The starting design is a 112-residue nanobody directed at an SCP2 domain-containing protein from Hortaea werneckii. All structures here are computer models of target and binder together, and every binding outcome is a prediction drawn from them.

Target: MSLKEDAWPSSAGFDLIADALKDDAQKQDAIKKGGNIFAFTLKNDQGKEESWHIDLKETGTVGKGLAPQGKKPGVTLVLSDVEFAKLISGKANAQNMFMQGKLKIKGNMMAATKLGPILEKAQSKAKL

Starting nanobody: EVQLVESGGGLVQAGGSLRLSCVASGIISSNNYLAWYRQPPGNERDWVATISPDETDYADSVKGRFTVSRDNAKNTLYLQMNSLEPEDTATYYCWDFNRDIWGQGTLVTVSS

Structure prediction before any mutation:
């Protein structure tokens, strides 16, 4: 069950995060550190938007849409597919991207600043 | 250097209202992302409300009871708190996300 959508090449990163979270110790650590449901709405080069989420509040799962069924995201990040690739590769961080007008944040903005360690695990496993 | 100062906290009975202010020592642009957080005694800081250029957003626990607003002419962020509950007892902080600066906090105590 791949989360990647070909029209959003960076969405492969969600599959890598999901794989990392299969380890129960990593899952529990990520929930402790994340403490929130993170939604990502990505715009591709055709102007189309799609959303994925990482639930680091309760379930430690990754999926399509803004949140698991029956839940709401605590924070939503809206950015282009290209900028998301930079975020997950460690080439950019959320606050700097926001200051450059490349990222919009809805909800609990402090949670967005804590994404770095979570995304670093996906980067170390991505081999991109 | 910009500083943020919260005020308006105090003791209030359950069901009451308070209006908190956060005054900045410098200009707050309409493009700034500003937020209220609160720290209940012995707990971590919890998100309360965000005001951005396009919208306002609220934690579920305060939605419908609290309203965030801003007055750019006065460089002030407000939090109107209605229908207060004892669980709203906390030190309330304002945060300027653009500058990554916090205020010193103002204590709100809601008695039953």
């Amino acid at each position: 069950m791949s989360l990647k959508e070909d029209a959003w090449p960076s969405s492969a990163g969600f599959d890598l995060i999901a794989d990392a979270l299969k380890d129960d110790a990593q899952k529990q650590d990520a929930i402790k550190k994340g403490g929130n449901i993170f939604a990502f709405t990505l715009k591709n080069d055709q102007g189309k938007e799609e959303s994925w989420h990482i639930d680091l509040k309760e379930t430690g799962t990754v999926g399509k849409g803004l949140a698991p069924q029956g839940k709401k995201p605590g924070v939503t990040l809206v950015l282009s597919d290209v900028e998301f690739a930079k975020l997950i590769s460690g080439k950019a961080n959320a606050q700097n991207m926001f200051m450059q007008g490349k990222l919009k944040i809805k909800g609990n903005m402090m949670a967005a600043t804590k994404l770095g360690p979570i995304l670093e695990k996906a980067q170390s496993k991505a081999k991109l | 250097e910009v500083q943020l100062v919260e005020s308006g906290g105090g003791l209030v009975q359950a069901g009451g209202s308070l209006r908190l202010s956060c005054v900045a020592s410098g200009i707050i642009s309409s493009n700034n992302y500003l937020a209220w957080y609160r720290q209940p005694p012995g707990n971590e800081r919890d998100w309360v409300a965000t005001i951005s250029p396009d919208e306002t957003d609220y934690a579920d626990s305060v939605k419908g009871r609290f309203t965030v607003s801003r007055d750019n002419a006065k460089n002030t962020l407000y939090l109107q708190m209605n229908s207060l509950e004892p669980e709203d007892t906390a030190t309330y902080y304002c945060w300027d996300f653009n500058r990554d600066i916090w205020g010193q906090g103002t204590l709100v105590t809601v008695s039953s």

Each chain is numbered sequentially, without an antibody numbering scheme. Target residues are labeled as such, and all others belong to the binder.

The nanobody sits against two helical segments of the target and the strand and loop between them. F97 of CDR3 and Y33 of CDR1 both pack against target F98, I105 and M109. Framework residues Y37 and W47 cover the loop at target G107 and N108, while Y37, W95 and W102 surround target M110. In CDR2, T50 and D57 hydrogen-bond to the backbone of target G107, and D54 forms a salt bridge with target K104.

The first design, Y33G, removes the CDR1 ring lying against target F98, I105 and M109. Predicted affinity is far higher, and the mutation is kept. Glycine only grazes target F98 and M109, while S52 now reaches target F98. The tyrosine probably crowded the interface, and its removal may let CDR2 settle closer.

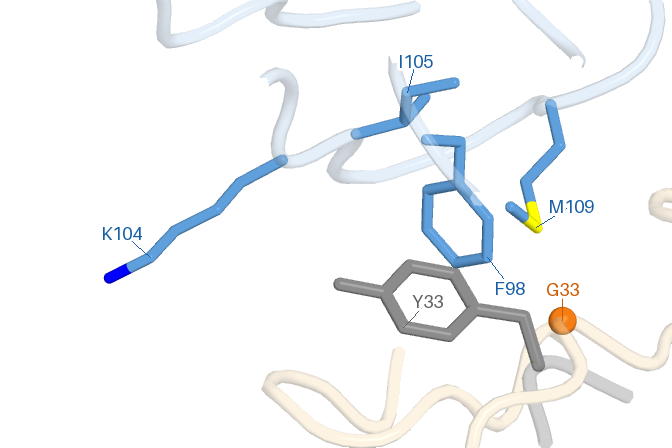
Y33G beside target F98, K104, I105 and M109, with the old side chain in gray, the new one in orange and target residues in blue. These views use one predicted model apiece and draw its polar contacts as dashes; the text follows the consensus of the predictions, so the two can differ.

D57N + F97T alters the aspartate bonded to the backbone of target G107 and the ring nestled among target A94, Q95, F98, I105, M109 and T113. By the score, it is far inferior to the best design so far. No reliable pose emerges. A small polar threonine seems ill suited to this largely nonpolar pocket, though the lost charge at 57 may also matter.

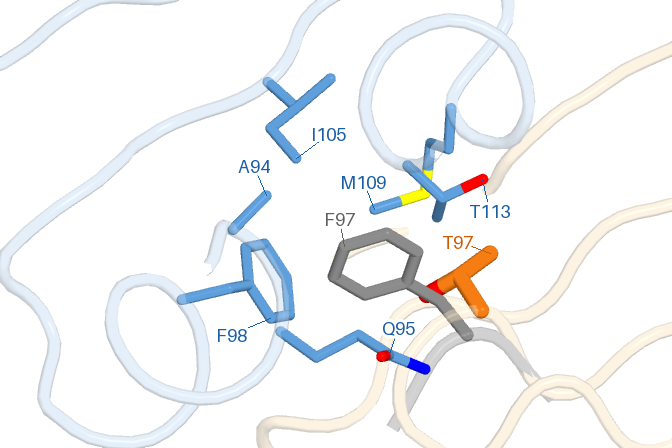
F97T, laid onto the earlier design's pose, with target A94, Q95, F98, I105, M109 and T113.

In G33A + T50V, the mutations fall on the glycine near target F98 and M109 and on the threonine that touches target M109 and bonds to target G107. Predicted affinity drops sharply. A33 packs against target F98 and M109, and V50 still meets target M109, but valine has no hydroxyl to bond with. D57 also loses its bond to target G107, and S52 leaves target F98. Crowding and lost hydrogen bonds are both plausible causes.

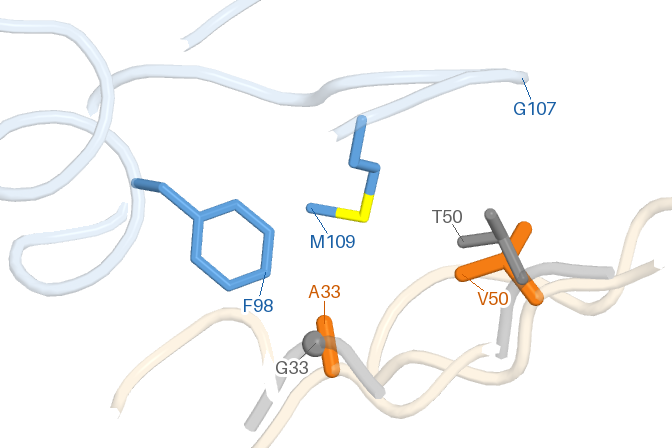
T50V and G33A with target F98, G107 and M109.

N31G + F97D replaces a CDR1 asparagine that brushes target F98, along with the pocket-filling CDR3 ring. The result is greatly inferior by the score, and the binder cannot be placed with confidence. Burying a carboxylate among nonpolar side chains is costly, making F97D the likelier cause, although it is not tested alone.

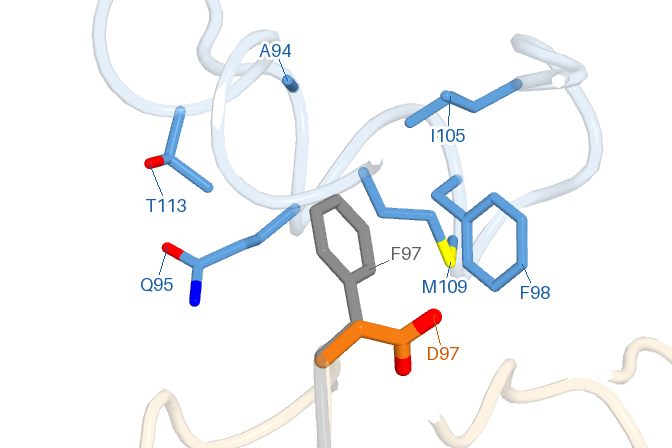
F97D, laid onto the earlier design's pose, among target A94, Q95, F98, I105, M109 and T113.

N31R + N98Q changes the same CDR1 asparagine and a CDR3 asparagine resting on target F98 and M99. Predicted affinity is higher, and both mutations carry forward. R31 hydrogen-bonds to the backbone of target F98, Q98 retains only target M99, and N32 gains contact with that methionine. Arginine's reach may be what helps at this edge of the site.

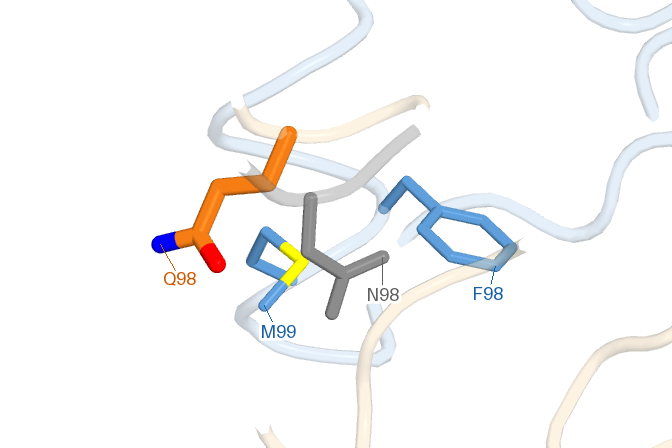
N98Q with target F98 and M99.

Q98N then reverts the glutamine lying against target M99. Predicted affinity is essentially unchanged, and Q98 stays. Asparagine touches the same methionine, so either amide appears to serve, and the preceding gain probably comes from N31R.

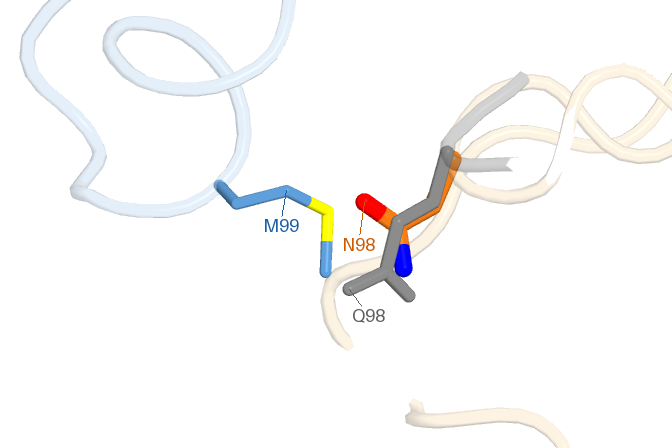
Q98N next to target M99.

G33F + F97I puts a ring at the glycine bordering target F98 and M109, and a branched chain in place of the ring that meets target Q95, F98, I105, M109 and T113. This design is far inferior by the score. With no dependable pose, the cause is uncertain: phenylalanine may crowd position 33, and isoleucine may fit the pocket poorly.

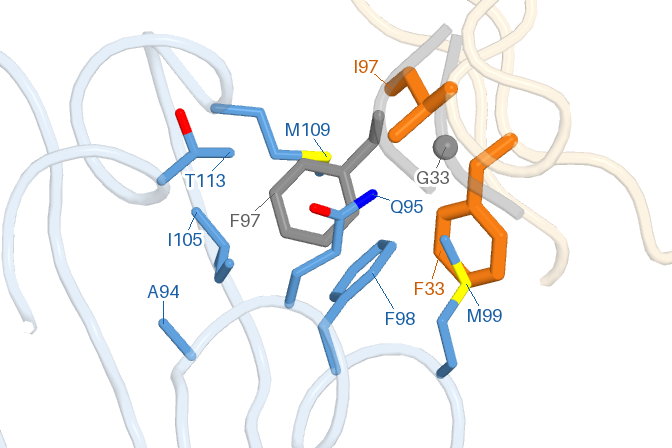
F97I and G33F with target A94, Q95, F98, M99, I105, M109 and T113.

G33L changes only the glycine that grazes target F98 and M109. Predicted affinity is much lower. Leucine packs against both and Q98 gains target F98, but S52 loses that ring and N32 loses target M99. Even a nonpolar side chain facing nonpolar partners apparently acts here as a wedge, holding its neighbors off the target.

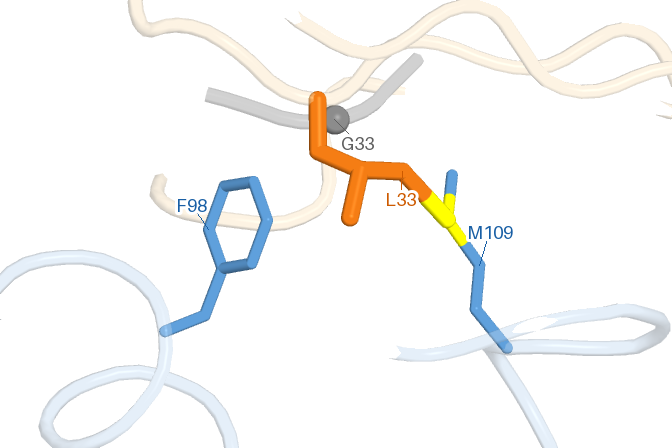
G33L against target F98 and M109.

N32R lengthens and charges the CDR1 residue touching target M99. The design is inferior by the score. Arginine leaves the methionine and only skims target F98, so it seems to bring bulk and charge without finding a useful partner.

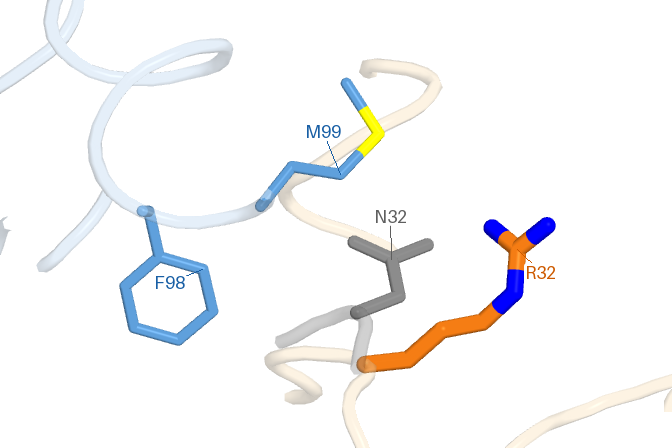
N32R near target F98 and M99.

S29F + S52N replaces two serines, one in CDR1 barely reaching target M99 and one in CDR2 lying on target F98. The pair is superior by the score and becomes the best design so far. F29 makes no persistent contact, whereas N52 packs against target F98 and K104 and hydrogen-bonds to the backbone of target I105. D57 gains target K106, F97 gains target A112, and Q98 bonds to the backbone of target Q95, though N32 loses target M99. An amide pairing with the strand is the likelier explanation, but the two mutations are not separated.

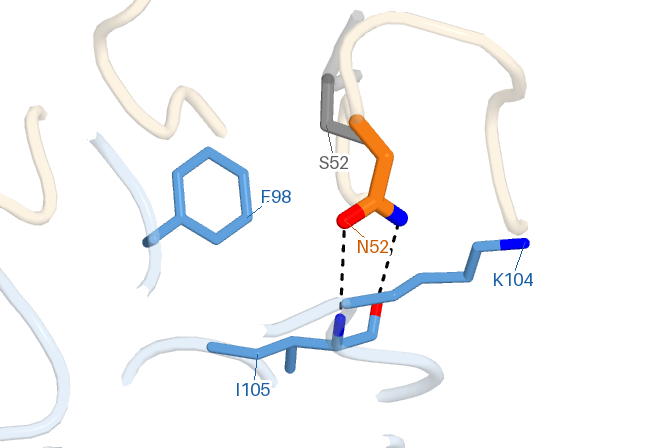
S52N with target F98, K104 and I105.

G33Y + E55D restores tyrosine at the glycine beside target F98 and M109, and shortens a CDR2 glutamate that packs and forms a salt bridge with target K104. Predicted affinity falls steeply. Y33 meets target F98 and M99, D55 has no lasting contact, N52 stops packing on target F98 and K104, and W47 loses a bond to target G107. Renewed crowding fits the earlier results, and aspartate may also be too short to reach the lysine.

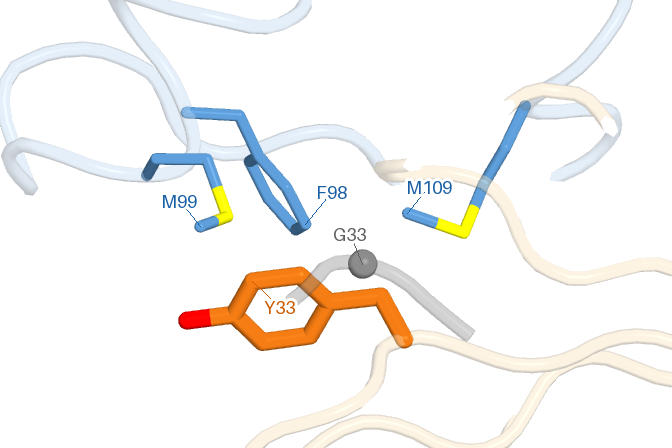
G33Y with target F98, M99 and M109.

R31H + F97M exchanges the arginine, now resting on target M99, and the ring enclosed by target A94, Q95, F98, I105, M109, A112 and T113. By the score it is much inferior. H31 has no steady partner. M97 keeps most of the pocket and bonds through its backbone to target Q95, but misses both alanines, while W95 loses target T113 and Q98 its bond to target Q95. Either mutation could loosen the fit.

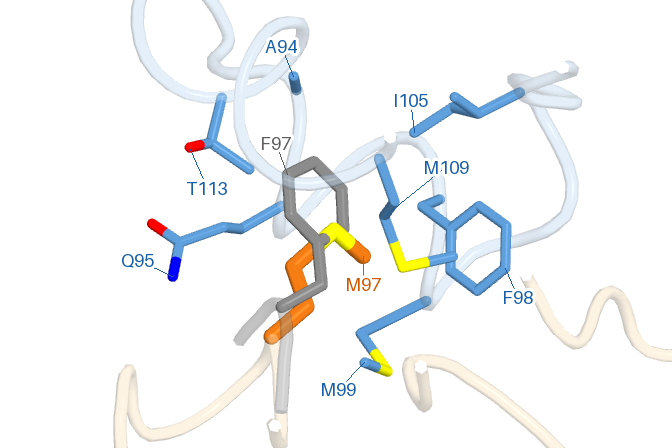
F97M with target A94, Q95, F98, M99, I105, M109 and T113.

I28V + P53A trims a CDR1 isoleucine with no regular target contact and the CDR2 proline touching target F98. Predicted affinity is far lower. Neither new residue holds a contact. N32 and Q98 gain target F98, but N52 stops packing on it, and both N52 and E55 lose their packing on target K104. Proline's rigidity may shape CDR2, although an indirect effect of I28V remains possible.

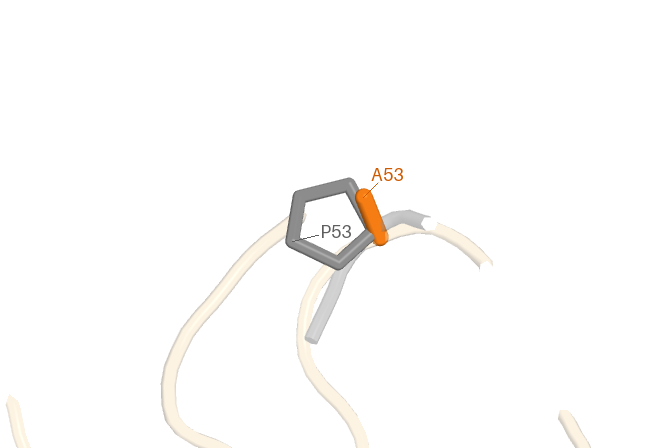
P53A, with the old binder laid onto the new pose and no target residue near enough to draw.

N52L + D54W replaces the asparagine bonded to target I105 and the aspartate paired with target K104. The design is heavily inferior by the score and yields no trustworthy pose. Neither leucine nor tryptophan can make the polar interaction it replaces, and their bulk probably suits the strand poorly.

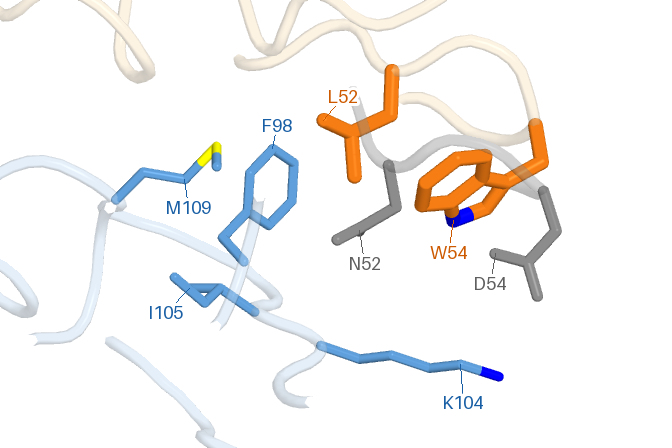
N52L and D54W with target F98, K104, I105 and M109.

F97M alone swaps the ring in the pocket between the target's helical segments. Predicted affinity is much lower. Methionine touches target Q95, F98, M109 and T113 but not target A94, I105 or A112, and N52 loses target K104. This mutation thus suffices for a large loss without R31H, suggesting that the pocket needs a broad, rigid ring as well as hydrophobicity.

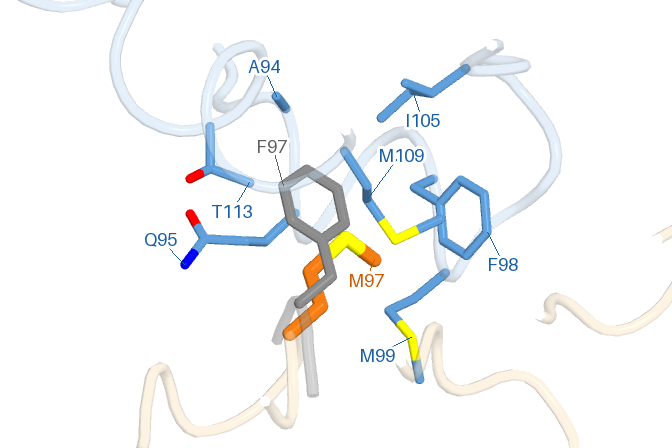
F97M among target A94, Q95, F98, M99, I105, M109 and T113.

L34M + N52P changes a CDR1 leucine at the fringe of target M109 and the asparagine that meets target F98, K104 and I105. It is far inferior by the score. M34 remains marginal, and P52 keeps only target F98, while E55 parts from target K104 and D57 from target K106. Proline cannot donate a hydrogen bond and may bend CDR2 away from the strand.

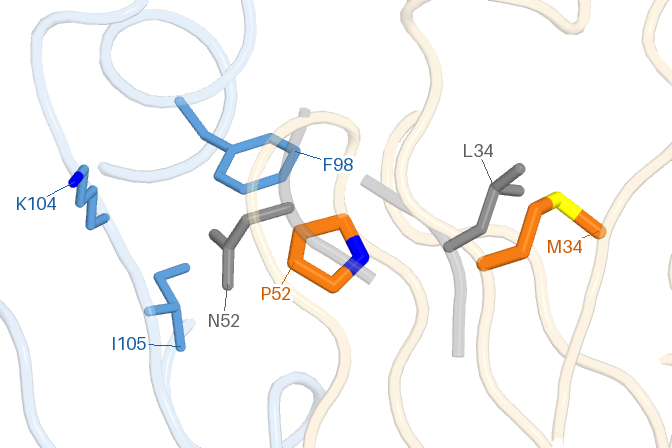
N52P and L34M with target F98, K104 and I105.

N52T + D57E alters that same asparagine and the aspartate touching target K106 and bonded to target G107. A large fall in predicted affinity follows. E57 preserves both interactions, but T52 packs on target F98 and M109 without bonding to target I105. E55 shifts from target K104 to K106, losing its salt bridge, D54 packs on target K104, and F97 loses target A112. Threonine may be too short for the strand, though D57E could contribute.

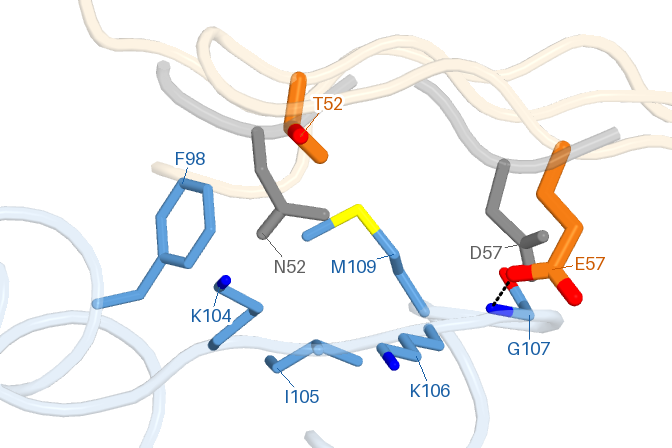
N52T and D57E with target F98, K104, I105, K106, G107 and M109.

G33F + T50L enlarges the glycine near target F98 and M109 and the threonine bonded to target G107. The score marks it as greatly inferior, and its placement is unreliable. Both mutations add bulk beside target M109, and leucine removes a hydrogen-bonding hydroxyl, so either could be responsible.

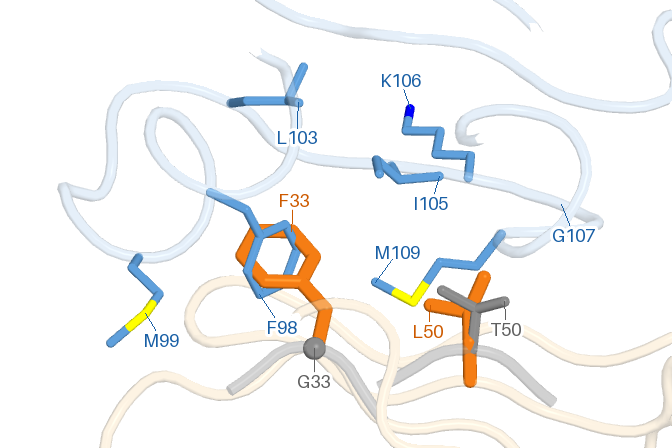
T50L and G33F, laid onto the earlier design's pose, with target F98, M99, L103, I105, K106, G107 and M109.

L34T + P53K replaces the leucine skirting target M109 and the proline on target F98. Predicted affinity is far lower. Neither replacement keeps a stable contact, N52 loses target K104 and its bond to target I105, and W47 loses its bond to target G107. As with P53A, CDR2 may lose its shape, while a polar residue at 34 could also disturb the nanobody's own packing.

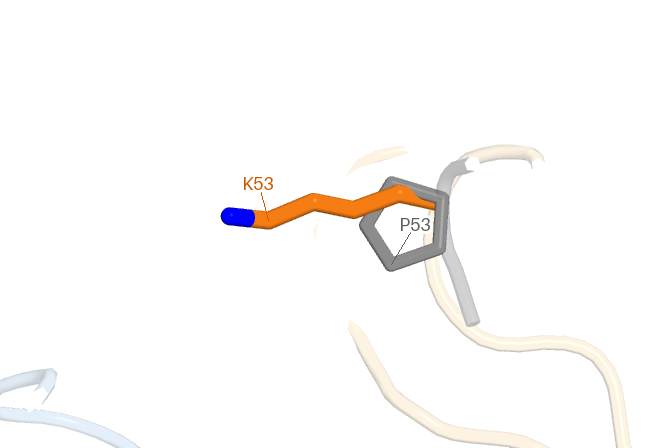
P53K, with the old binder laid onto the new pose and no target residue close enough to appear.

The best design overall carries S29F + N31R + Y33G + S52N + N98Q. Its predicted affinity is far higher than that of the starting design, and its interface is modeled with confidence.

Final nanobody: EVQLVESGGGLVQAGGSLRLSCVASGIIFSRNGLAWYRQPPGNERDWVATINPDETDYADSVKGRFTVSRDNAKNTLYLQMNSLEPEDTATYYCWDFQRDIWGQGTLVTVSS

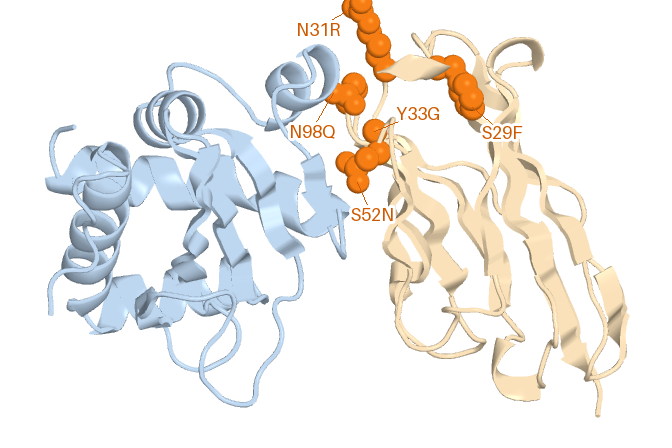
The whole final complex, with the target in pale blue, the binder in pale orange and side chains that differ from the start as orange spheres.

The predictions favor a binder that fills the pocket around target F98, I105 and M109 with phenylalanine at 97 and leaves room beside it with glycine at 33. Along the target's strand and loop, they favor polar partners for the backbone: N52 for target I105, and T50 and D57 for target G107. P53 appears to support that arrangement, and acidic D54 and E55 complement target K104, although the evidence for these CDR2 residues comes from paired mutations. At the edge near target M99, arginine is favored at 31, and either asparagine or glutamine serves at 98. Y37, W47, W95 and W102 supply aromatic packing across target G107 to M110, and D60 pairs with target K72, but none of these is varied. The predictions argue against any added side chain at 33, a nonaromatic residue at 97, arginine at 32, and changes that strip CDR2 of its proline, hydrogen bonds or salt bridges.